Designing a minibinder against an MmcB family DNA repair protein

The most distinctive residue of this site is a tyrosine on a loop late in the target chain, with a ring that can pack against other side chains and a hydroxyl that can form hydrogen bonds. Helices nearby add more aromatic rings and several positive charges. The target was an MmcB family DNA repair protein from Bacteroidota, possibly a single domain of it, and the binder was a 65-residue miniprotein. All structures and binding outcomes described here came from computation, not measurement.

Target sequence: MFETELDMSLKFEQYLKANFGSTFIKECQGLFGVPDFLFYVKQKKETSVIAFELKLKNWQRAAKQAFRYKMFSNTSYVVLPEATVGNALANIELFQKYNIGLAKFDMNGSFAILFKPKPTLPYSEELNKKVLSSVDFSRKRTRNAGVFFD

Starting binder: MSEERREEVEAFIKEFLKQNKGRPFGDSKKPIKSMSDKELAEILALYTDEDEDEVLEILREVLRQ

This is the structural model for those sequences.
């Protein structure tokens, strides 16, 4: 059980680096909400954006925030600890209806996608351009990130 | 809702409709333009983190313009 959201965030950061790559920014300001992580995936000539919202318990707040991030992201995920994810699973229909991802992540570094959303165009072209222009990961690679889209 | 926030929400709704009217919502095949006012207000309230009834009022005002 994570003690704080910061503890969870630090572990999740290491997990992303170890398994997918370092093409992310934390707590990006100036957007429609403040996602815990924005992860960038280069697919041929395009870059896709994944937003992650981490919460210890409050899945409803996390889902609302993850939904708002779709203004600039192609996919958004709620990430909850194994110990607390059960309430979100009991309400999986909301995630399906709004096309929001659900994943679990625990202190052992165990990560699993429980519902995978279909990627969509961001609902704000202007905000998406801002997000894409705020970083330069053109010389960076990601690996295995297709798991978030297929 | 403050007057400043109301203006922000109104501007958001106008821009959202302009950019997305013909697009499907989420994994749905239903385009945004075919949604009822109440359905659309529910979605817009989620995006703005505001009260659904207040957003519905603003949405209906925007649609009258």
């Amino acid at each position: 059980m994570f003690e704080t959201e910061l503890d969870m965030s630090l572990k999740f950061e290491q997990y992303l680096k170890a398994n997918f790559g370092s093409t992310f920014i934390k707590e990006c300001q100036g957007l429609f909400g403040v996602p815990d992580f924005l992860f960038y995936v280069k697919q041929k000539k395009e870059t896709s954006v994944i937003a992650f919202e981490l919460k210890l318990k409050n899945w409803q707040r996390a889902a609302k925030q993850a939904f708002r991030y779709k203004m600039f992201s192609n996919t958004s995920y709620v990430v909850l600890p194994e110990a607390t994810v059960g309430n979100a699973l009991a309400n999986i229909e909301l995630f399906q209806k709004y096309n929001i991802g659900l994943a679990k992540f625990d202190m052992n570094g165990s990560f699993a996608i429980l519902f995978k959303p279909k990627p969509t165009l961001p609902y704000s072209e202007e905000l998406n351009k801002k997000v894409l222009s705020s970083v330069d990961f053109s010389r960076k690679r990601t690996r295995n990130a297709g798991v978030f889209f297929d | 809702m403050s007057e400043e926030r109301r203006e922000e929400v109104e501007a958001f709704i106008k821009e959202f409709l302009k950019q997305n009217k013909g697009r499907p919502f989420g994994d749905s095949k239903k385009p945004i333009k075919s949604m009822s006012d109440k359905e659309l207000a529910e979605i817009l309230a989620l995006y703005t983190d505001e009260d659904e009834d207040e957003v519905l009022e603003i949405l209906r005002e925007v649609l009258r313009q």

The starting binder had no reliably modelled position on the target. Each variant was compared with the parent sequence, meaning the best design up to that point.

Variant 1. After serine 28 was changed to glycine and tyrosine 47 to leucine, predicted binding was far better than that of the starting sequence. The binder now had a defined position. Leu47, in its second helix, lay against target Phe67 and Met71 and made a backbone hydrogen bond to Arg68, while Gly28, in a loop, made no lasting contact. Leucine may have fitted this hydrophobic patch better than the larger tyrosine, but glycine could also have helped by freeing the loop. Both changes were kept.

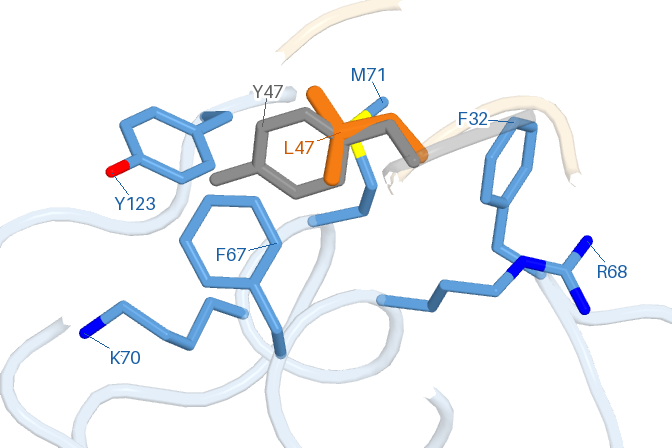
Tyrosine 47 to leucine, with the old side chain in gray, the new one in orange and target residues, including Phe67, Arg68 and Met71, in blue. Each close-up shows one of several predicted models, with close polar atoms joined by dashes; the text follows the consensus of the predictions, so the two can differ.

Variant 2. With glutamate 42 changed to glutamine and aspartate 49 to glutamate, the design looked like a better binder than the parent sequence in the prediction. In the second helix, Glu42 had formed a salt bridge with target Lys97 and a hydrogen bond with Tyr98, and Gln42 kept neither. In the following loop, Asp49 had paired with target Lys64, whereas Glu49 lay along Arg68 and formed a salt bridge there. Glutamate's extra reach may have suited that arginine, though the two changes were not separated. Both were carried forward.

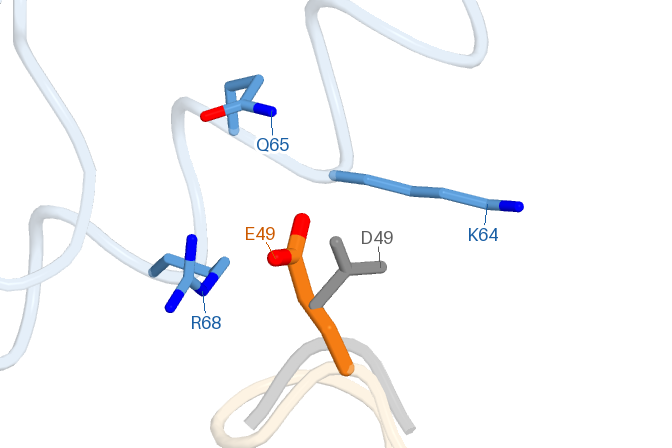
Aspartate 49 to glutamate, with target Lys64, Gln65 and Arg68.

Variant 3. Phenylalanine 25 became glutamine and aspartate 27 became valine, and the binder was predicted to bind about as before. Phe25 had rested on target Phe67 and Tyr98, while Asp27, in the same loop, had only grazed the surface. Now Val27 took over those two rings, Gln25 moved to target Thr120 and Leu121, and Gly26 gained a backbone hydrogen bond to Tyr123. One hydrophobic side chain had apparently stood in for another. The parent sequence was retained.

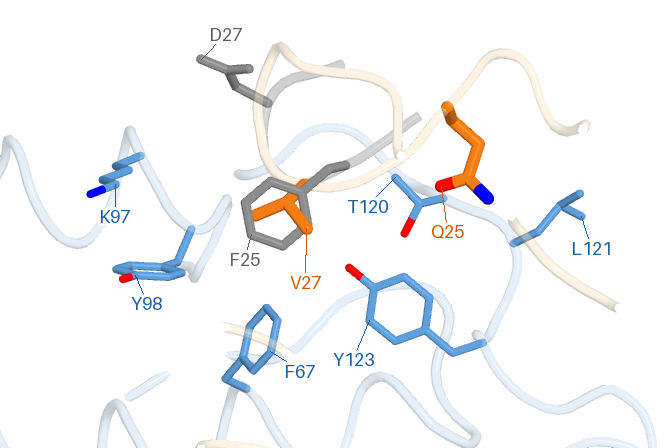
Phenylalanine 25 to glutamine and aspartate 27 to valine, with the old binder laid onto the new pose near target Phe67, Tyr98, Thr120 and Leu121.

Variant 4. Relative to the parent sequence, aspartate 27 to valine alone made the design a much poorer predicted binder. Asp27 had only brushed target Gln96, Lys97, Asn99 and Lys118, yet the variant could no longer be placed with confidence. Such light contacts did not explain the loss. Perhaps valine was tolerated only when Phe25 had vacated the aromatic patch. The change was dropped.

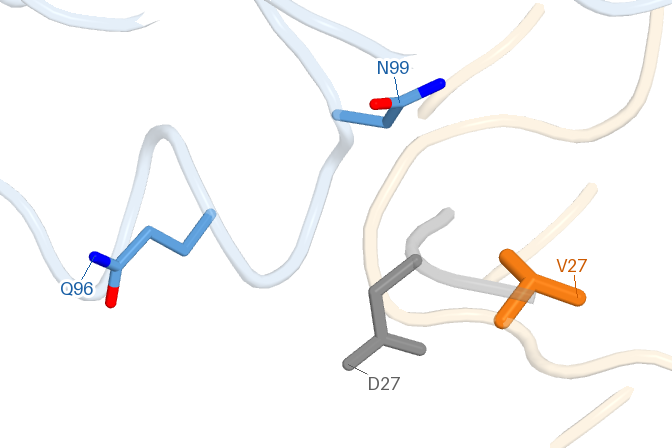
Aspartate 27 to valine, with the variant laid onto the earlier pose beside target Gln96 and Asn99.

Variant 5. After glycine 26 was changed to glutamate, predicted binding was better than that of the parent sequence. Gly26 had offered only a backbone hydrogen bond to target Asn99. Glu26 packed against Lys70, Tyr98 and Asn99, formed a salt bridge with Lys70 and hydrogen-bonded to Asn99 and Tyr123. Its carboxylate seemed well matched to this cluster of hydrogen-bond donors. Binder Arg23 also gained contacts with target Leu121 and Tyr123, and binder Asp27 settled against Lys97. This became the parent sequence.

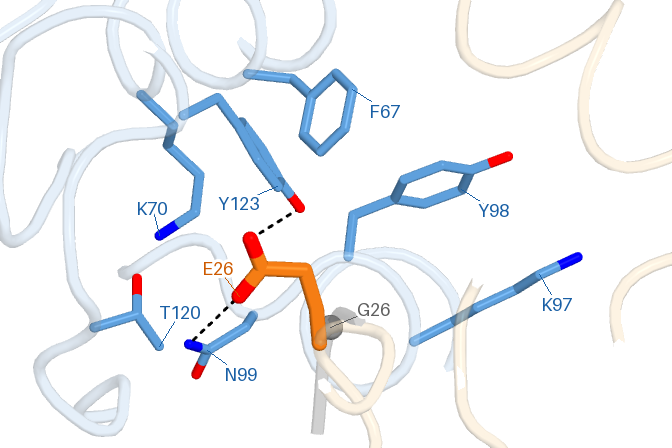
Glycine 26 to glutamate, with target Lys70, Tyr98, Asn99 and Tyr123.

Variant 6. The variant with glutamine 19 changed to asparagine and glutamate 26 to glycine was modelled as a worse binder than the parent sequence. Gln19, in the first helix, had hydrogen-bonded to the backbone of target Glu125, and the shorter Asn19 did not. Gly26 gave up the salt bridge to Lys70 and merely skimmed the surface. Undoing the previous gain could account for the decline, leaving the cost of Asn19 uncertain. Neither change was kept.

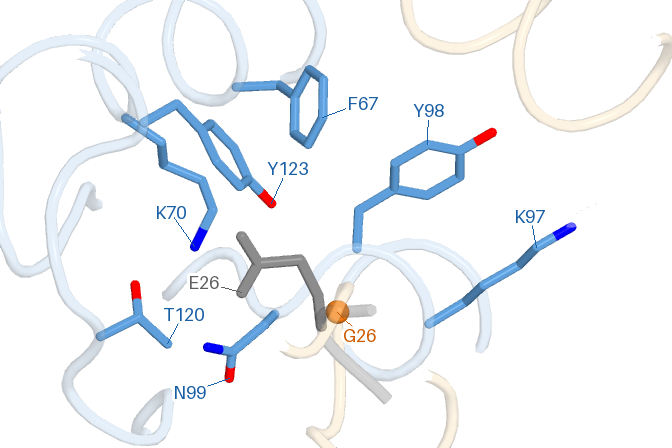
Glutamate 26 to glycine, with target Lys70, Tyr98, Asn99 and Tyr123.

Variant 7. Threonine 48 became tyrosine and glutamate 49 became alanine, and the binder was expected to bind far less readily. No dependable binding position remained. Thr48, at the end of the second helix, had only brushed target Phe32, while Glu49 had held Arg68. Alanine could not form that salt bridge, and tyrosine may have been too bulky, but their effects could not be told apart. Both were discarded.

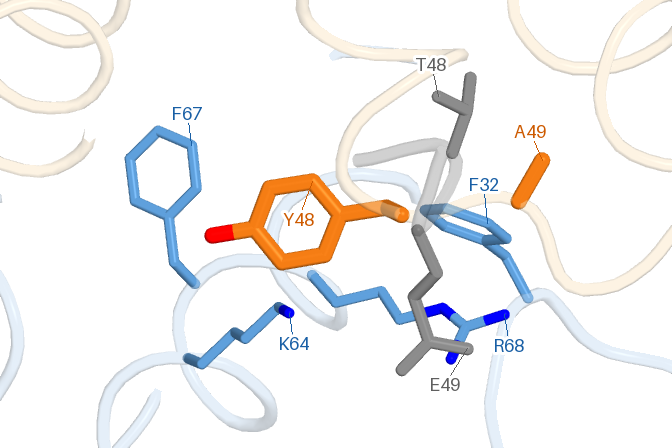
Threonine 48 to tyrosine and glutamate 49 to alanine, with target Phe32 and Arg68.

Variant 8. Changing phenylalanine 16 to histidine and glutamate 49 to glycine made the design a much poorer predicted binder than the parent sequence. His16, in the first helix, still lay on target Tyr123 as Phe16 had, but Gly49 scarcely reached Arg68. Binder Phe12 moved from target Phe32 toward Tyr123 and Ser124, and binder Asn20 and Phe25 lost packing on Tyr123 and Phe67, respectively. Either the missing salt bridge or the more polar ring could have unsettled the interface. The parent sequence stood.

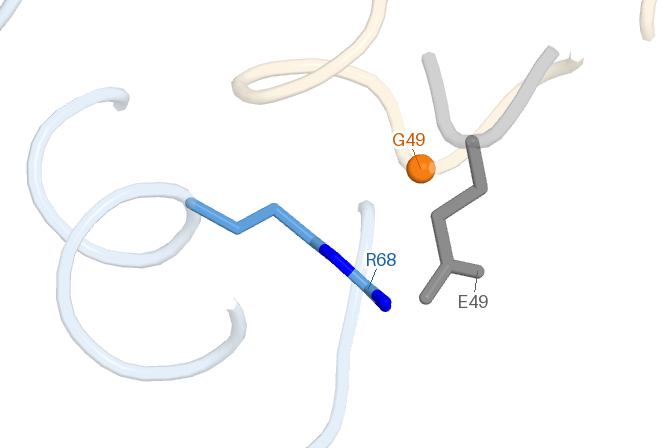
Glutamate 49 to glycine, with target Arg68.

Variant 9. After leucine 46 was changed to alanine, predicted binding was on par with that of the parent sequence. Leu46, in the second helix, had packed against target Lys64, Phe67 and Tyr98, whereas Ala46 only grazed Phe67 and Arg68. Binder Phe25 also left Phe67, but Leu47 gained packing on Arg68, perhaps in compensation. A well-packed residue thus need not be an essential one. With no gain, leucine stayed.

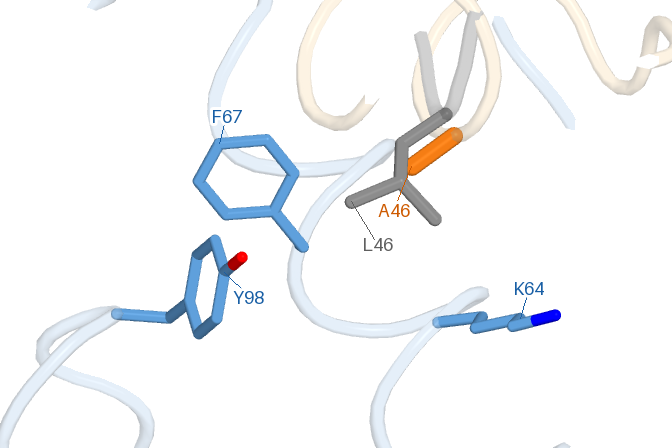
Leucine 46 to alanine, with target Lys64, Phe67 and Tyr98.

Variant 10. With glutamate 26 changed to glutamine and glutamate 49 to proline, the modelled binder looked far worse than the parent sequence. Gln26 kept the packing and hydrogen-bonded to target Lys70 and Tyr123, but being neutral it formed no salt bridge. Pro49 lost hold of Arg68, and the backbone hydrogen bond from binder Leu47 to that arginine disappeared too. Removing both acids from a positively charged surface was a plausible cause, although proline may also have strained the backbone. Neither change was adopted.

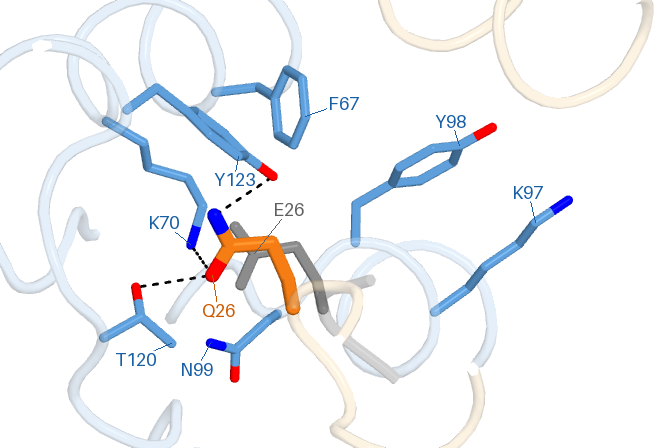
Glutamate 26 to glutamine, with target Lys70, Tyr98, Asn99 and Tyr123.

Variant 11. Phenylalanine 25 became methionine and leucine 46 became tryptophan, and the binder was predicted to bind far less readily. Trp46 spread beyond leucine's partners to target Ala63, Leu94 and Ile100 and hydrogen-bonded to Tyr98. However, the binder shifted, Met25 left Phe67 and Tyr98, and binder Glu26 and Gln19 lost their links to Lys70 and Glu125. The large ring may have won its contacts at the expense of others, or the loss of Phe25 may have been responsible. Both changes were dropped.

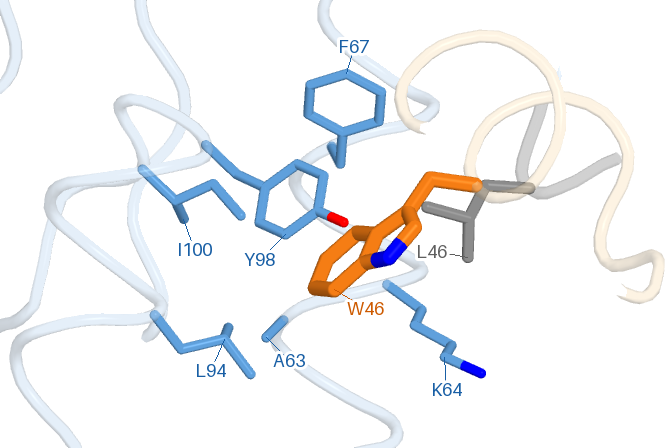
Leucine 46 to tryptophan, with target Ala63, Lys64, Phe67, Leu94, Tyr98 and Ile100.

Variant 12. Relative to the parent sequence, changing both isoleucine 32 and leucine 47 to alanine made a much poorer predicted binder, with no trustworthy placement on the target. Ile32, in a loop, had hardly met target Tyr123, while Leu47 had covered Phe67 and Met71. Leucine was the more obvious loss, but isoleucine might have supported the binder's own fold. The variant was set aside.

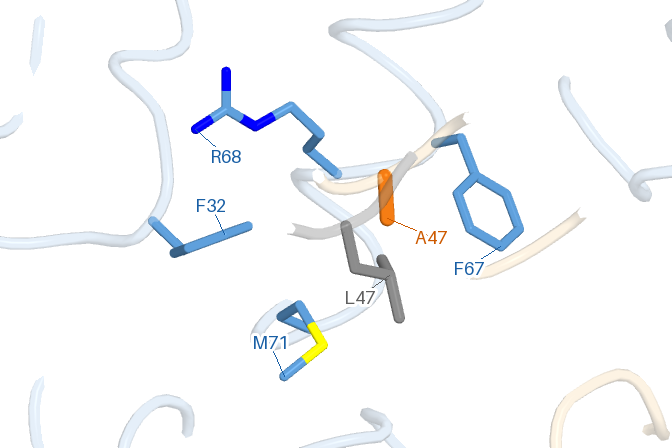
Leucine 47 to alanine, with target Phe67, Arg68 and Met71.

Variant 13. After phenylalanine 25 was changed to methionine and aspartate 27 to serine, predicted binding was far worse than that of the parent sequence. Met25 again abandoned target Phe67 and Tyr98, and Ser27 lay against Lys118 where Asp27 had met Lys97. Binder Arg23 lost its hydrogen bond to Leu121, and Glu26 lost its bond to Asn99. Unlike in variant 3, no replacement took up the aromatic patch, which may have loosened the loop. Neither change was kept.

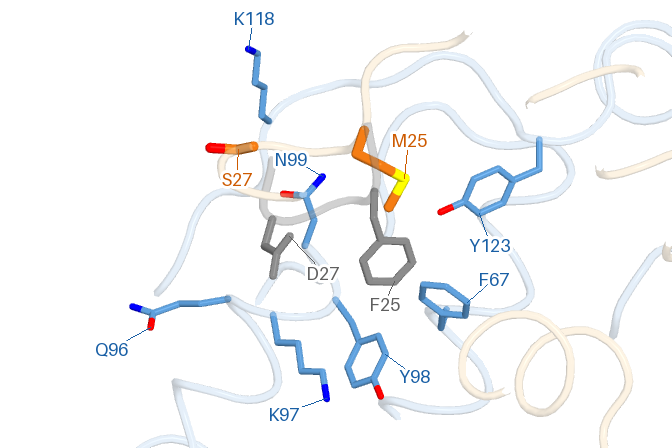
Phenylalanine 25 to methionine and aspartate 27 to serine, with target Phe67, Lys97, Tyr98 and Lys118.

Variant 14. The arginine 23 to glutamate variant looked, by prediction, like a far worse binder than the parent sequence. From the binder's loop, Arg23 had hydrogen-bonded to the backbone of target Leu121 and lain across Leu121 and Tyr123. Glu23 barely reached Leu121, the binder shifted, and Phe25 came off Phe67 and Tyr98. Glutamate is shorter and cannot donate a hydrogen bond to a backbone carbonyl, which probably mattered here. Arginine was retained.

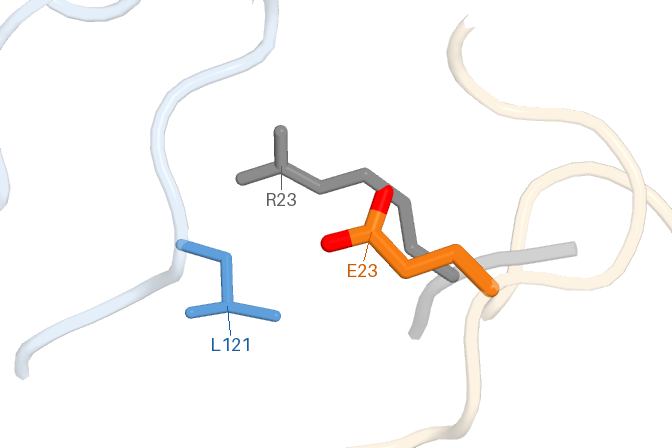
Arginine 23 to glutamate, with the old binder laid onto the new pose beside target Leu121.

Variant 15. Leucine 47 became alanine and valine 62 became leucine, and the binder was expected to bind far less readily. Ala47 still touched target Met71 but lost Phe67 and the backbone hydrogen bond to Arg68. Position 62, in the third helix, had no stable contact before or after. Together with variant 12, this suggested that alanine was too small at position 47, though an effect of Leu62 on the fold was not excluded. The parent sequence remained.

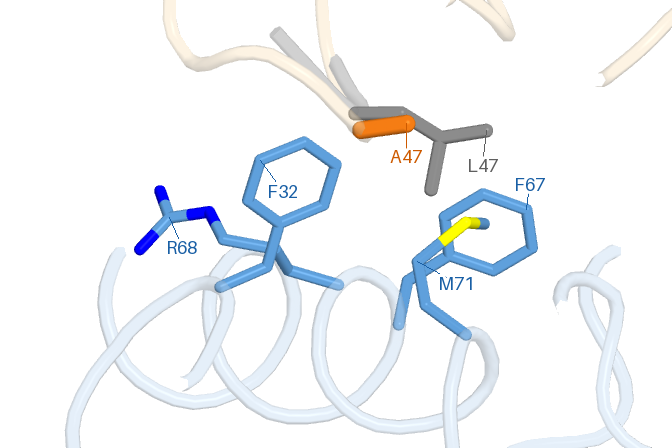
Leucine 47 to alanine, with target Phe67, Arg68 and Met71.

Variant 16. On its own, glutamate 26 to glutamine made the design a much poorer predicted binder than the parent sequence. Gln26 left target Lys70, Tyr98 and Asn99 and only skimmed Thr120 and Tyr123. Binder Arg23 lost its hydrogen bond to Leu121, and Phe25 lost Tyr98. Since the two side chains are similar in size, the negative charge seemed to matter, although that did not explain why glutamine cost more than glycine had. This change could also have accounted for variant 10 by itself. Glutamate stayed.

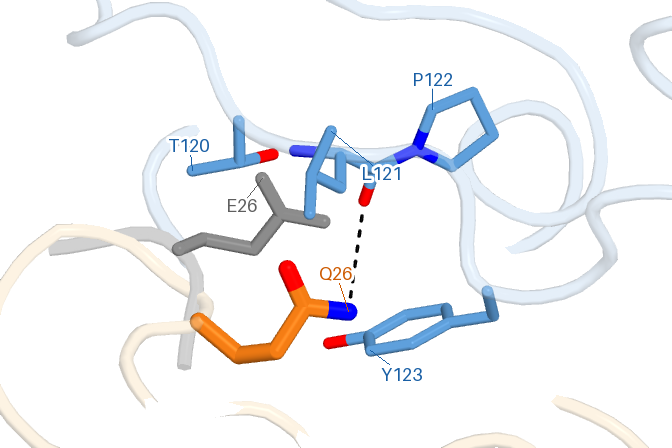
Glutamate 26 to glutamine, with the old binder laid onto the new pose near target Thr120 and Tyr123.

Variant 17. After arginine 23 was changed to lysine and leucine 46 to arginine, predicted binding was far worse than that of the parent sequence. Lys23 kept the charge but none of arginine's contacts with target Leu121 and Tyr123. Arg46 still met Phe67 and Tyr98 but no longer Lys64, which may have repelled it. The binder shifted, pulling Phe25 off the aromatic patch and Glu26 off Lys70. Either change could have been responsible, and both were dropped.

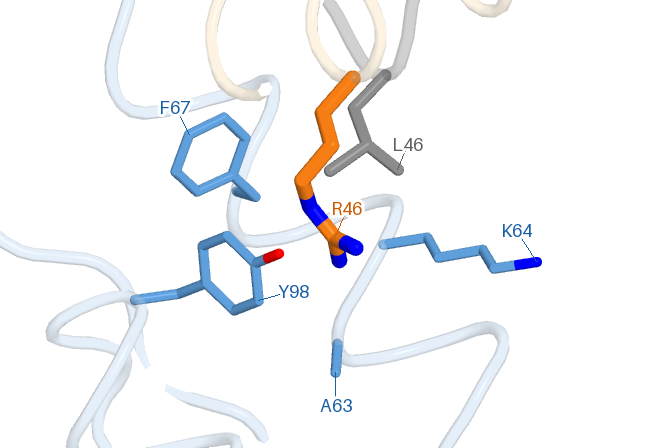
Leucine 46 to arginine, with target Lys64, Phe67 and Tyr98.

Variant 18. The asparagine 20 to leucine variant was modelled as a far worse binder than the parent sequence. Asn20, at the end of the first helix, had packed against target Tyr123 and hydrogen-bonded to its backbone. Leu20 did neither, and binder Arg23 and Phe25 lost their packing on Tyr123 and Tyr98, respectively. Leucine is similar in size but has no amide, so the hydrogen bond had probably helped hold this region in place. Asparagine was kept.

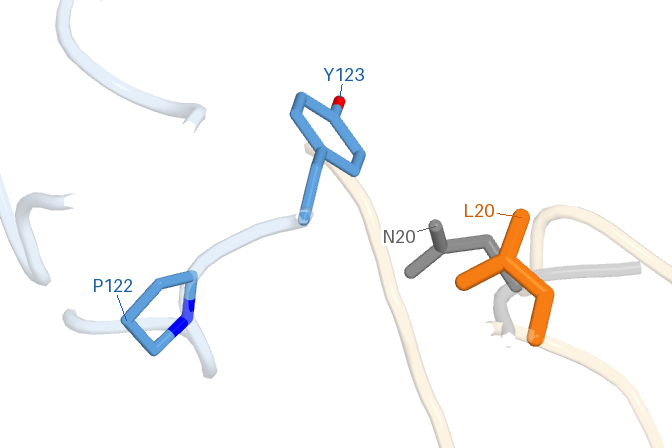
Asparagine 20 to leucine, with target Pro122 and Tyr123.

The best design overall was variant 5, which had a confidently modelled interface and was predicted to bind far better than the starting binder. It carried glycine 26 to glutamate, serine 28 to glycine, glutamate 42 to glutamine, tyrosine 47 to leucine and aspartate 49 to glutamate.

Final binder: MSEERREEVEAFIKEFLKQNKGRPFEDGKKPIKSMSDKELAQILALLTEEDEDEVLEILREVLRQ

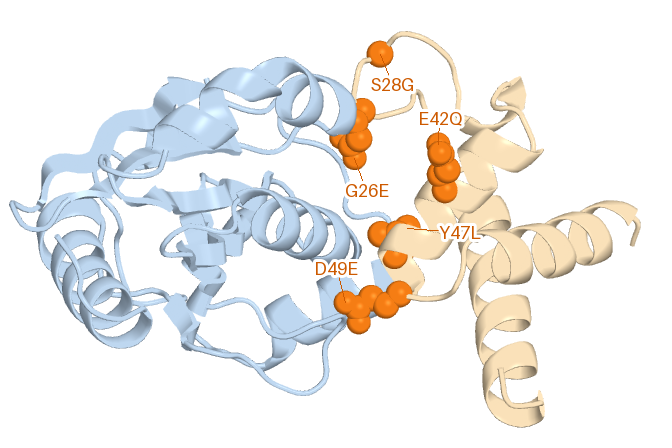
The whole final complex, with the target in pale blue, the binder in pale orange and the side chains that differ from the start as orange spheres.

For this target, the predictions favored hydrophobic cover for Phe67, Met71 and Tyr98, supplied by binder Phe25 and Leu47 with Phe12, Ile43 and Leu46 alongside. They favored acids facing the target's positive charges: clearly Glu26 at Lys70, and probably Glu49 at Arg68, though that position was never changed alone. Along the target's Tyr123 loop, they favored polar side chains able to bond to its backbone, especially binder Asn20 and Arg23, with Gln19 adding another such bond and Phe16 resting on the tyrosine.

The predictions argued against neutralizing binder Glu26, reversing the charge of Arg23, making Asn20 hydrophobic, or placing valine at position 27 while Phe25 remained. Paired changes also cautioned against methionine at position 25, alanine at 47, and tryptophan or arginine at 46, where the small alanine was tolerated.